# Substitutions in a minibinder against an ASCH domain-containing protein

The target is an ASCH domain-containing protein.

Target sequence: MSAHAIFDLAPLGSIVSWSDATPQPPERHKKKLSAWKTRNSQGRLIRKHGERTTGSYVARPDFTIHEGDFGGNGTIIVRIHRTFSVDSELIFNVLERPRTGSVRIFDRAGEYAELVHLAEDREAAEAWLKRHGYPNAVLDEVTANEVAADVIEGRAAA

Starting binder sequence: QVIRVRLFIGDYKIEVLANASVSDDEIERAAREPLRVRFGLDDREVELILRELRERRRRTLHARRR

Computed backbone of the complex, before any changes:
Amino acid sequence: MSAHAIFDLAPLGSIVSWSDATPQPPERHKKKLSAWKTRNSQGRLIRKHGERTTGSYVARPDFTIHEGDFGGNGTIIVRIHRTFSVDSELIFNVLERPRTGSVRIFDRAGEYAELVHLAEDREAAEAWLKRHGYPNAVLDEVTANEVAADVIEGRAAA
Amino acid sequence: QVIRVRLFIGDYKIEVLANASVSDDEIERAAREPLRVRFGLDDREVELILRELRERRRRTLHARRR
């Protein structure tokens, strides 16, 4: 799939991969492998930003993928994100979509909200929030209607 | 109160979230390995980023005490 297709079609909370279609270097080549992984990796889609105008500059739509959380016993979280323009020439795939009944947890309401967690259900989401300080969090449940609409739009073979 | 500090390395955004009561040393210990392994950074590069992280967090904490 193109980057533009990810922006248009992939729901927030999906697991998305990206690739430049080159083979993985040997693991013994640490620096080369790390550079290759910047072009060939996966993560969770956490934010989409539409086209924006700032003065005479028009920012193209983009999306952000959370590649991983590190460290922390639940009180320290190091989050690593990557942002892609819809004009990216990388090859994308949707590896997994959010399941019905899953709950998206956003750090805030509005345009600049980012998905900080995808919980199995509302009970799990509320428990997660007690352990992680997001005072402005907004919950958004993945409904059966949302999932059914995705199947109808031909996303089953992604 | 969770304090969020944002840093950028190339095309990556790194967010460090920790309760205001957590010490700088604990945060640096938690962040060191992800920085080294994920970005292939040497010890000097890691220490420079950790120093920036400490400064940004100190400014944020100071601002909130007002």
């Amino acid at each position: 799939m193109s980057a533009h297709a990810i922006f248009d079609l992939a729901p927030l909370g999906s697991i998305v991969s990206w690739s430049d279609a080159t083979p993985q270097p040997p693991e013994r080549h640490k620096k080369k492998l790390s550079a290759w992984k910047t072009r060939n990796s996966q993560g969770r889609l956490i934010r989409k930003h539409g086209e924006r105008t700032t003065g005479s500059y028009v920012a193209r739509p983009d999306f952000t993928i959370h590649e991983g959380d590190f460290g922390g016993n639940g009180t320290i979280i190091v989050r690593i994100h990557r942002t892609f323009s819809v004009d990216s020439e990388l090859i994308f795939n949707v590896l997994e979509r959010p399941r019905t009944g899953s709950v998206r947890i956003f750090d805030r309401a509005g345009e600049y909200a980012e998905l900080v967690h995808l919980a199995e259900d509302r009970e799990a989401a509320e428990a997660w929030l007690k352990r992680h300080g997001y005072p402005n969090a907004v919950l958004d449940e993945v409904t059966a209607n949302e999932v059914a609409a995705d199947v109808i739009e031909g996303r089953a073979a992604a | 109160q969770v304090i969020r500090v944002r840093l950028f390395i190339g095309d990556y955004k790194i967010e460090v979230l920790a309760n205001a009561s957590v010490s700088d040393d604990e945060i640096e210990r938690a962040a060191r390995e992800p920085l080294r392994v994920r970005f292939g950074l040497d010890d000097r590069e890691v220490e420079l980023i950790l120093r920036e992280l400490r400064e940004r967090r100190r400014r944020t904490l100071h601002a909130r005490r007002r």

All structures and effects on binding described here are computed, not measured.

## P34A

P34, in the binder's first helix, rests against the target's F70. In the P34A variant, predicted binding is about as strong as in the reference, meaning the best design so far, here the starting one. Alanine keeps F70 and also meets the target's V78, suggesting that either small nonpolar residue suits this patch. The substitution is not kept.

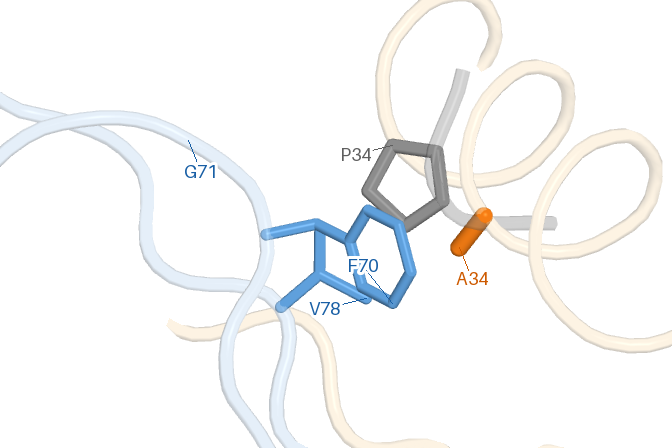
P34A beside target F70, G71 and V78, with the old side chain gray, the new one orange and target residues blue. Only one of the repeated predictions is pictured each time, with dashes for its possible hydrogen bonds; the text follows the consensus of the predictions, so the two can differ.

## L17V

L17, on the binder's second strand, forms a backbone hydrogen bond with the target's I77 and lies against its R79. With L17V, predicted affinity is neither gained nor lost. Valine preserves both interactions, so the extra length of leucine appears unnecessary. The reference stands.

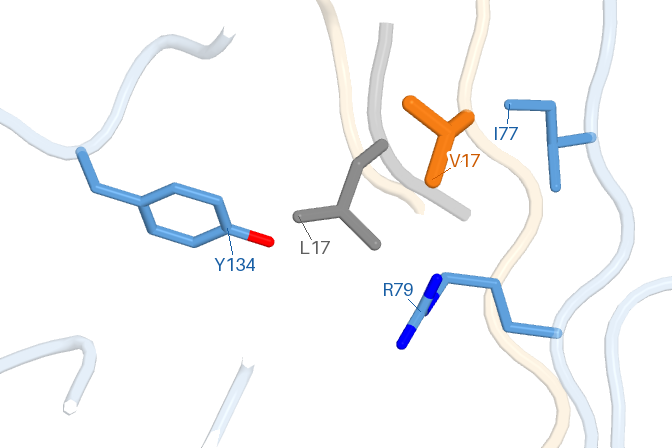
L17V with target I77, R79 and Y134.

## K13R and V37T

K13, on the same strand, pairs its backbone with the target's H81, leans on that side chain and forms a salt bridge with target E114, near the positive R47. V37, in the binder's first helix, has no steady contact. Binding after both substitutions is predicted to improve, and this variant becomes the reference.

Arginine retains lysine's contacts, while threonine grazes the target's S34. The broad guanidinium group may engage H81 and E114 better, but neither substitution is tested alone.

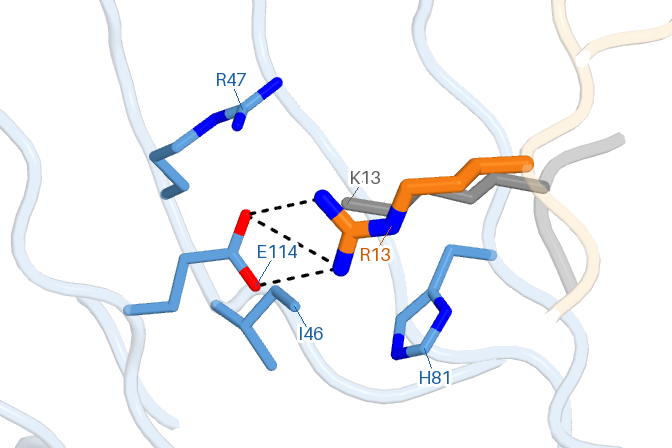
K13R with target R47, H81 and E114.

## R13V

The binder's R13 now spans the target's H81 and E114. In the R13V variant, the modelled interaction is weaker than in the reference. Valine maintains the backbone bond and the contact with H81 but cannot form the salt bridge, whose loss is the likely cost. R13 stays.

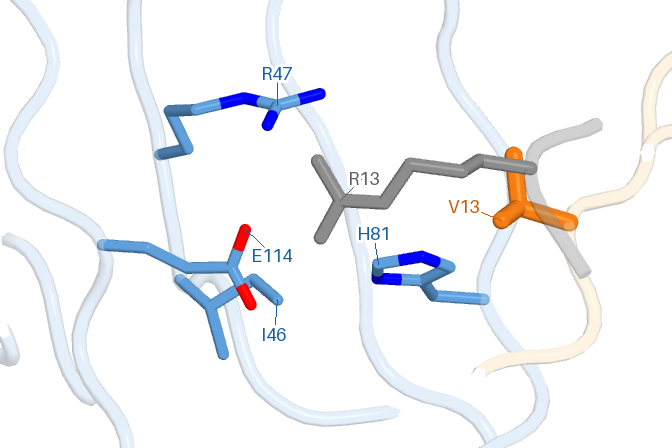
R13V with target R47, H81 and E114.

## L17K and G40I

Binder L17 contacts the target's I77 and R79, while G40, in a binder loop, only brushes target S34, A35 and T38. Together, L17K and G40I leave predicted affinity about the same. Lysine keeps the backbone bond but exchanges R79 for a hydrogen bond and packing with the target's Y134, and isoleucine settles against target K31 and S34. These contacts bring no evident net benefit, and neither substitution is kept.

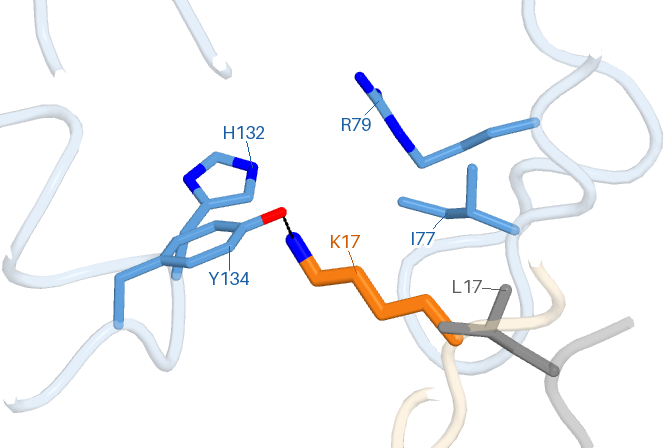
L17K with target I77, R79, H132 and Y134.

## R13Q and L17F

Both positions lie on the binder's second strand, R13 facing the target's H81 and E114, and L17 its I77 and R79. Predicted binding after this pair is reduced, and the reference is unchanged. Phenylalanine reproduces leucine's contacts, whereas glutamine retains only the backbone bond to H81. The missing salt bridge echoes R13V, although phenylalanine may also contribute.

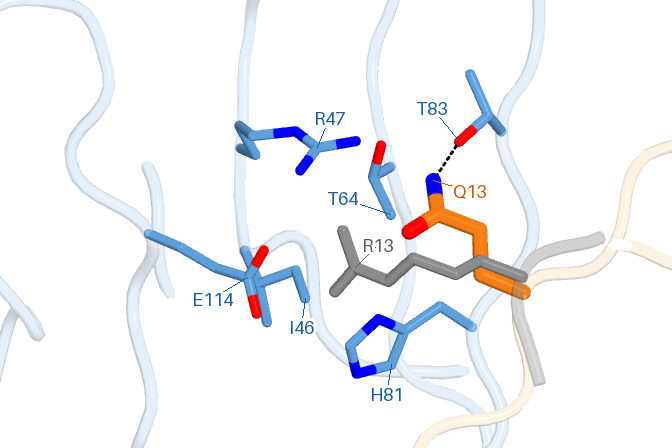
R13Q with target R47, H81, T83 and E114.

## A18V

A18, on the binder's second strand, has no steady target contact in the reference. The A18V variant is predicted to bind more weakly and is set aside. Valine does reach the target's I76, so the contacts alone do not explain the loss; a branched side chain may crowd this position.

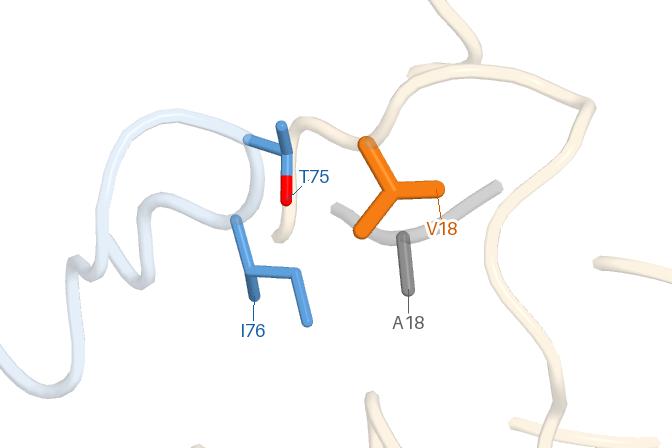
A18V with target T75 and I76.

## I27V

I27 sits in the binder's first helix without a steady target contact. As a result of I27V, predicted affinity rises greatly, and this variant becomes the reference.

Valine itself only grazes the target's I76. Elsewhere, binder R13 gains a hydrogen bond to target H81, binder P34 reaches target V78, and binder F39 forms a backbone hydrogen bond to target S34, while binder D11 loses a salt bridge with target R82. Removing a methyl group may let the helix settle more favorably, an indirect effect.

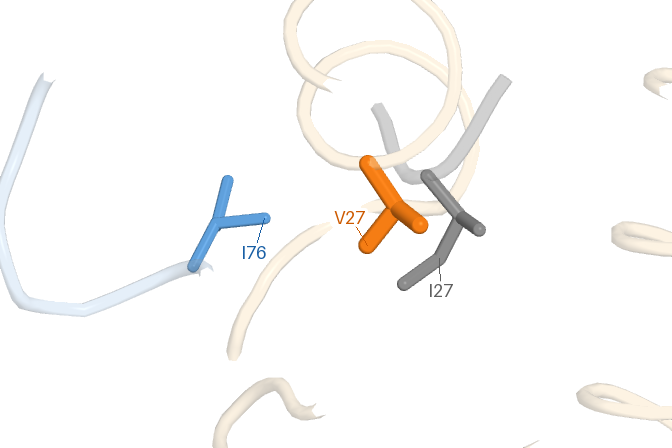
I27V with target I76.

## D11N and R38L

D11, in a binder loop, pairs its backbone with the target's T83. R38, in the first helix, forms a backbone hydrogen bond to target S34, a salt bridge with E67 and a contact with F70. Binding after D11N and R38L is predicted to decline, so neither is retained.

Asparagine adds hydrogen bonds to the target's R82 and T83. Leucine lies against target F70 and I80 but gives up S34 and E67, and binder R13 loses its recently gained hydrogen bond to H81. The polar losses may outweigh the gains, but the two substitutions cannot be separated.

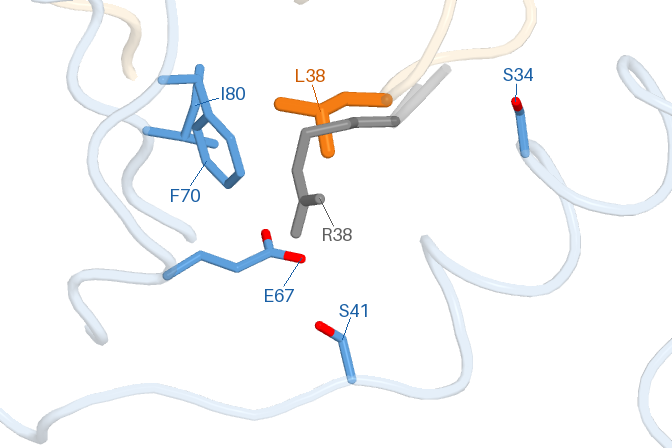
R38L with target S34, E67, F70 and I80.

## R4Y

R4, on the binder's first strand, makes no steady target contact in this reference. In the R4Y variant, computed binding is weaker, and arginine is retained. Tyrosine makes no steady contact either. Binder L17 loses its packing against target I77, but the cause of the decline is unclear.

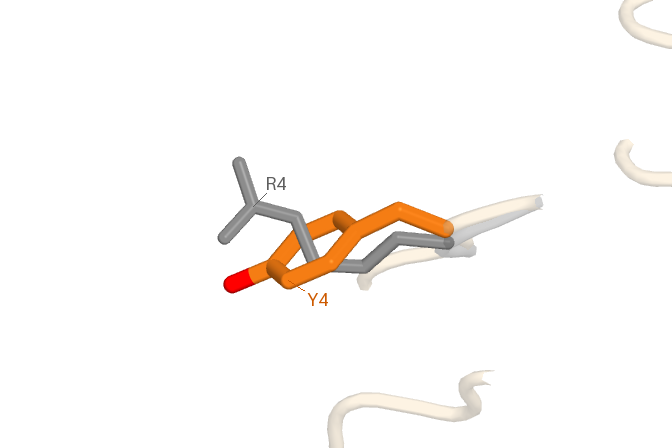
R4Y, with no target residue close enough to be drawn.

## F39L

F39, in the binder's first helix, touches the target's I80 and makes a backbone hydrogen bond to its S34. With F39L, predicted affinity is gained, and the variant becomes the reference.

Leucine keeps only the I80 contact, but binder I14 and R38 now also meet I80. The smaller side chain plausibly lets these neighbors close around it. The gain comes even though R38 loses its bonds to target S34 and E67, suggesting that they are dispensable here.

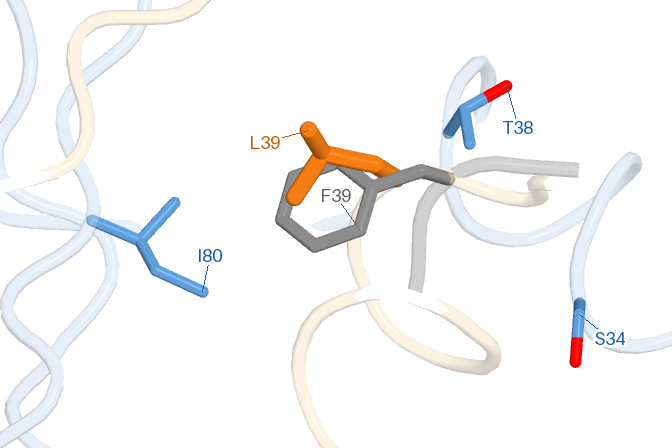
F39L with target S34, T38 and I80.

## R4Y and P34A

Binder R4 now lies near the target's like-charged R79, and binder P34 covers target F70 and V78. Binding after the double substitution is predicted to weaken, and the reference stands.

Tyrosine has no steady contact, and alanine trades V78 for the target's I80. Binder A18 and V22 lose target I76, while V22 and V27 meet target I77. This suggests a less favorable seating of the binder, attributable to neither substitution alone.

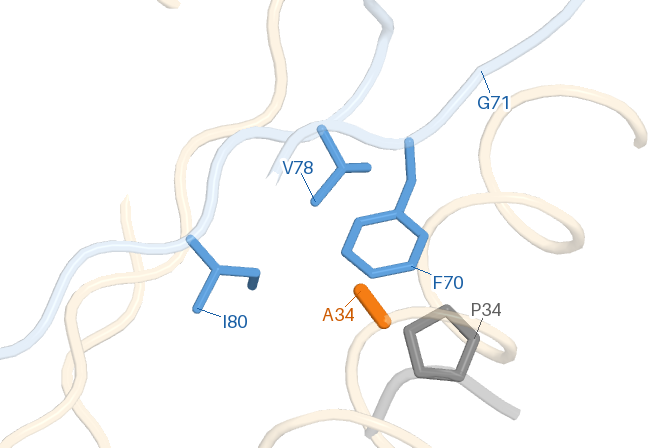
P34A with target F70, V78 and I80.

## I14V

I14, on the binder's second strand, lies against the target's I80. The I14V variant is predicted to bind about as strongly as the reference and is not adopted. Valine only skims target V78 and R79, but binder V16 gains contact with V78, perhaps compensating for the shorter side chain.

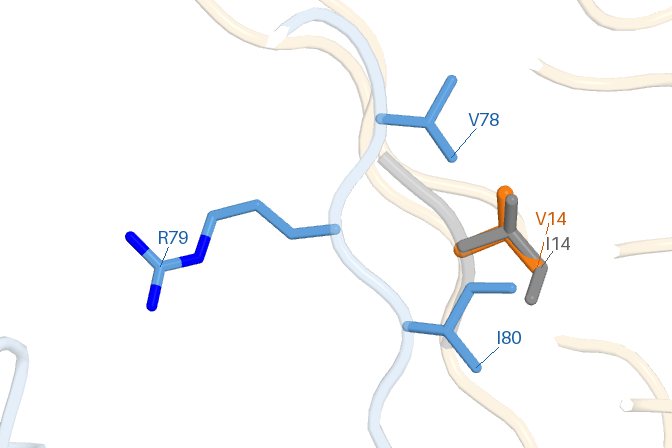
I14V with target V78, R79 and I80.

## I14Y and V16M

Binder I14 meets the target's I80, and V16, on the same face of the strand, lightly touches target I77 and V78. With I14Y and V16M, predicted affinity falls sharply, and both are discarded. Tyrosine contacts V78 and I80, and methionine V78. Since a smaller residue at 14 is tolerated, the added bulk probably overfills this space, though either substitution could be responsible.

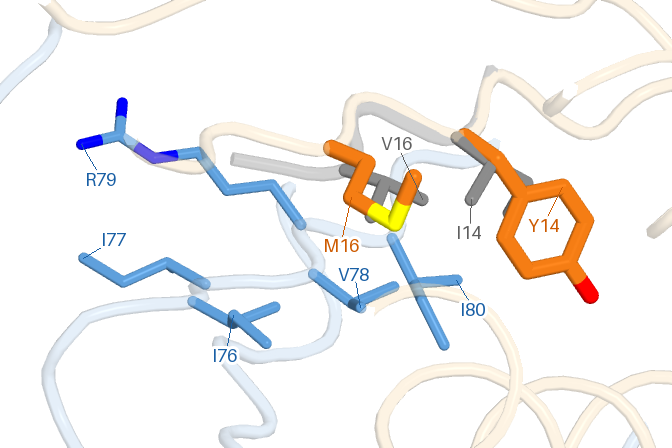
I14Y and V16M with target I77, V78, R79 and I80.

## R4Y in the F39L background

This variant replaces only binder R4, the neighbor of the target's R79. Predicted binding after R4Y is essentially unchanged, and the reference is kept. Tyrosine removes the like-charge pairing but forms no steady contact. Its earlier penalty therefore seems to depend on background, and the loss in combination with P34A may involve the alanine.

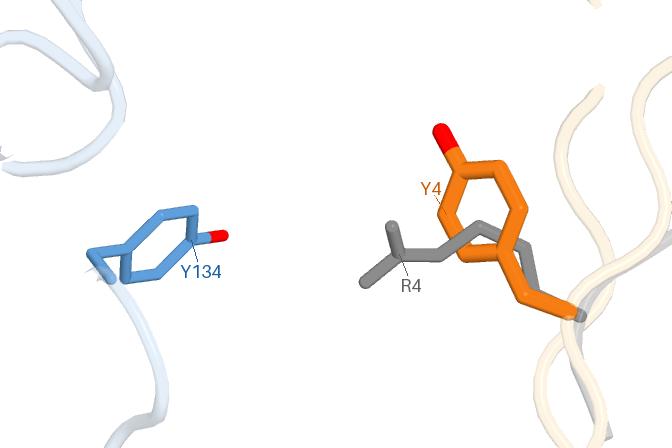
R4Y with target Y134.

## L17F

Binder L17 pairs its backbone with the target's I77 and rests against both I77 and R79. In the L17F variant, the modelled interaction is weaker, so leucine stays. Phenylalanine keeps I77 but exchanges R79 for target T75, while binder I14 loses target I80, and binder A18 and V22 lose target I76. The rigid ring may displace neighboring packing, and could have contributed to the earlier decline alongside R13Q.

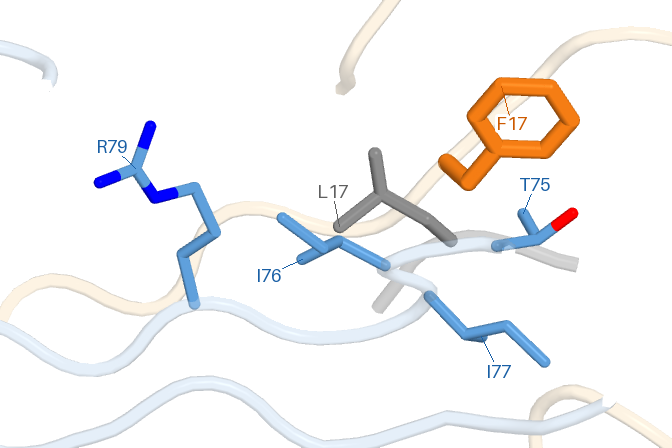
L17F with target T75, I76, I77 and R79.

## V2T

V2, on the binder's first strand, has no steady target contact. V2T brings neither a gain nor a loss in predicted affinity and is not kept. Threonine is similar in shape and likewise makes no steady contact.

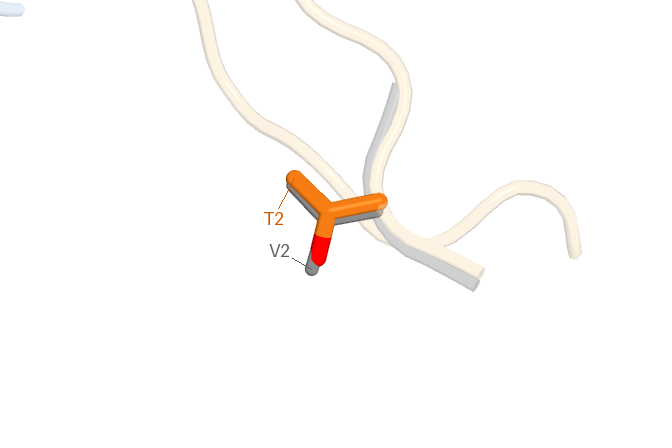
V2T, with no target residue close enough to be drawn.

## Y12F

Y12, on the binder's second strand, lies against the target's I80 and R82 and hydrogen-bonds to R82. Binding after Y12F is predicted to stay about level, and the reference stands. Phenylalanine loses the hydrogen bond but keeps the packing and adds target T38, suggesting that the ring matters more than the hydroxyl.

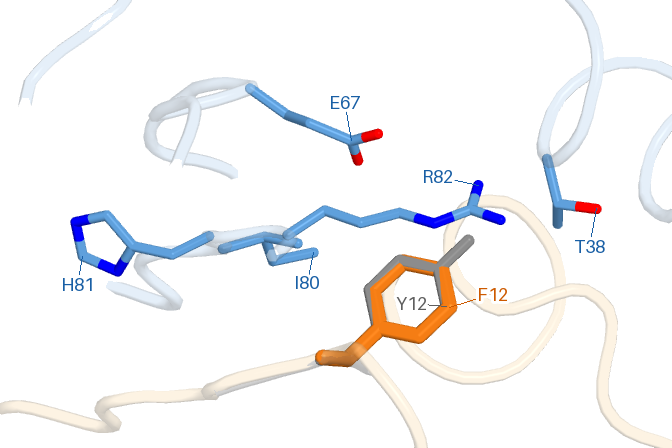
Y12F with target T38, I80 and R82.

## E15L

E15, on the same strand, forms a backbone hydrogen bond with the target's R79. The E15L variant is predicted to bind about as well as the reference and is not adopted. Leucine preserves the bond and lies against target R79 and H81, while binder L17 loses R79, so the changes may cancel.

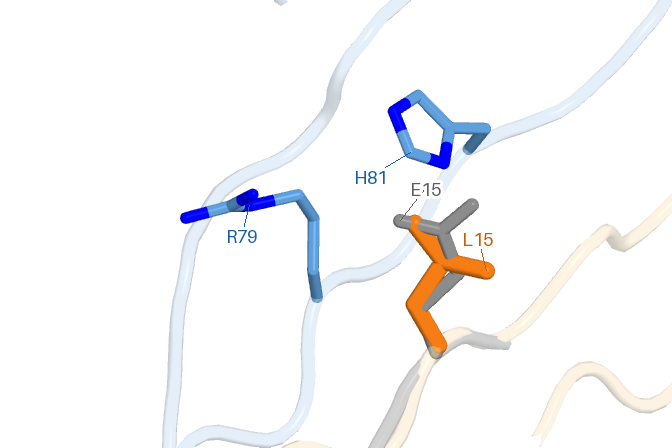
E15L with target R79 and H81.

## The resulting design

The best design carries K13R, I27V, V37T and F39L. It is predicted to bind far better than the starting design, and its interface is modelled with confidence.

Final sequence: QVIRVRLFIGDYRIEVLANASVSDDEVERAAREPLRTRLGLDDREVELILRELRERRRRTLHARRR

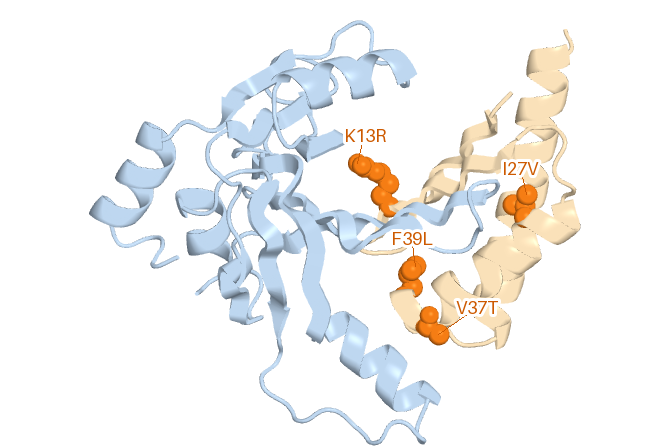
The final complex, with the target pale blue, the binder pale orange and side chains that differ from the start as orange spheres.

## What the target wants from a binder

The predictions favor a binder that pairs with the target's exposed strand, through backbone bonds from binder positions 11, 13, 15 and 17 to target T83, H81, R79 and I77. Position 13 is best served by a long, positive side chain that reaches target E114. Position 12 accepts either tyrosine or phenylalanine against target I80 and R82, and position 15 either glutamate or leucine.

The target's hydrophobic F70, I76, V78 and I80 appear to prefer modest side chains: isoleucine or valine at binder position 14, alanine at 18, valine at 27 and leucine at 39, supported by V22, A30, P34 and R38. The models disfavor valine or glutamine at 13, phenylalanine at 17, valine at 18, and enlarging 14 and 16 together. Both single substitutions that improve predicted binding make a hydrophobic residue smaller, suggesting that this surface rewards a close fit more than added bulk.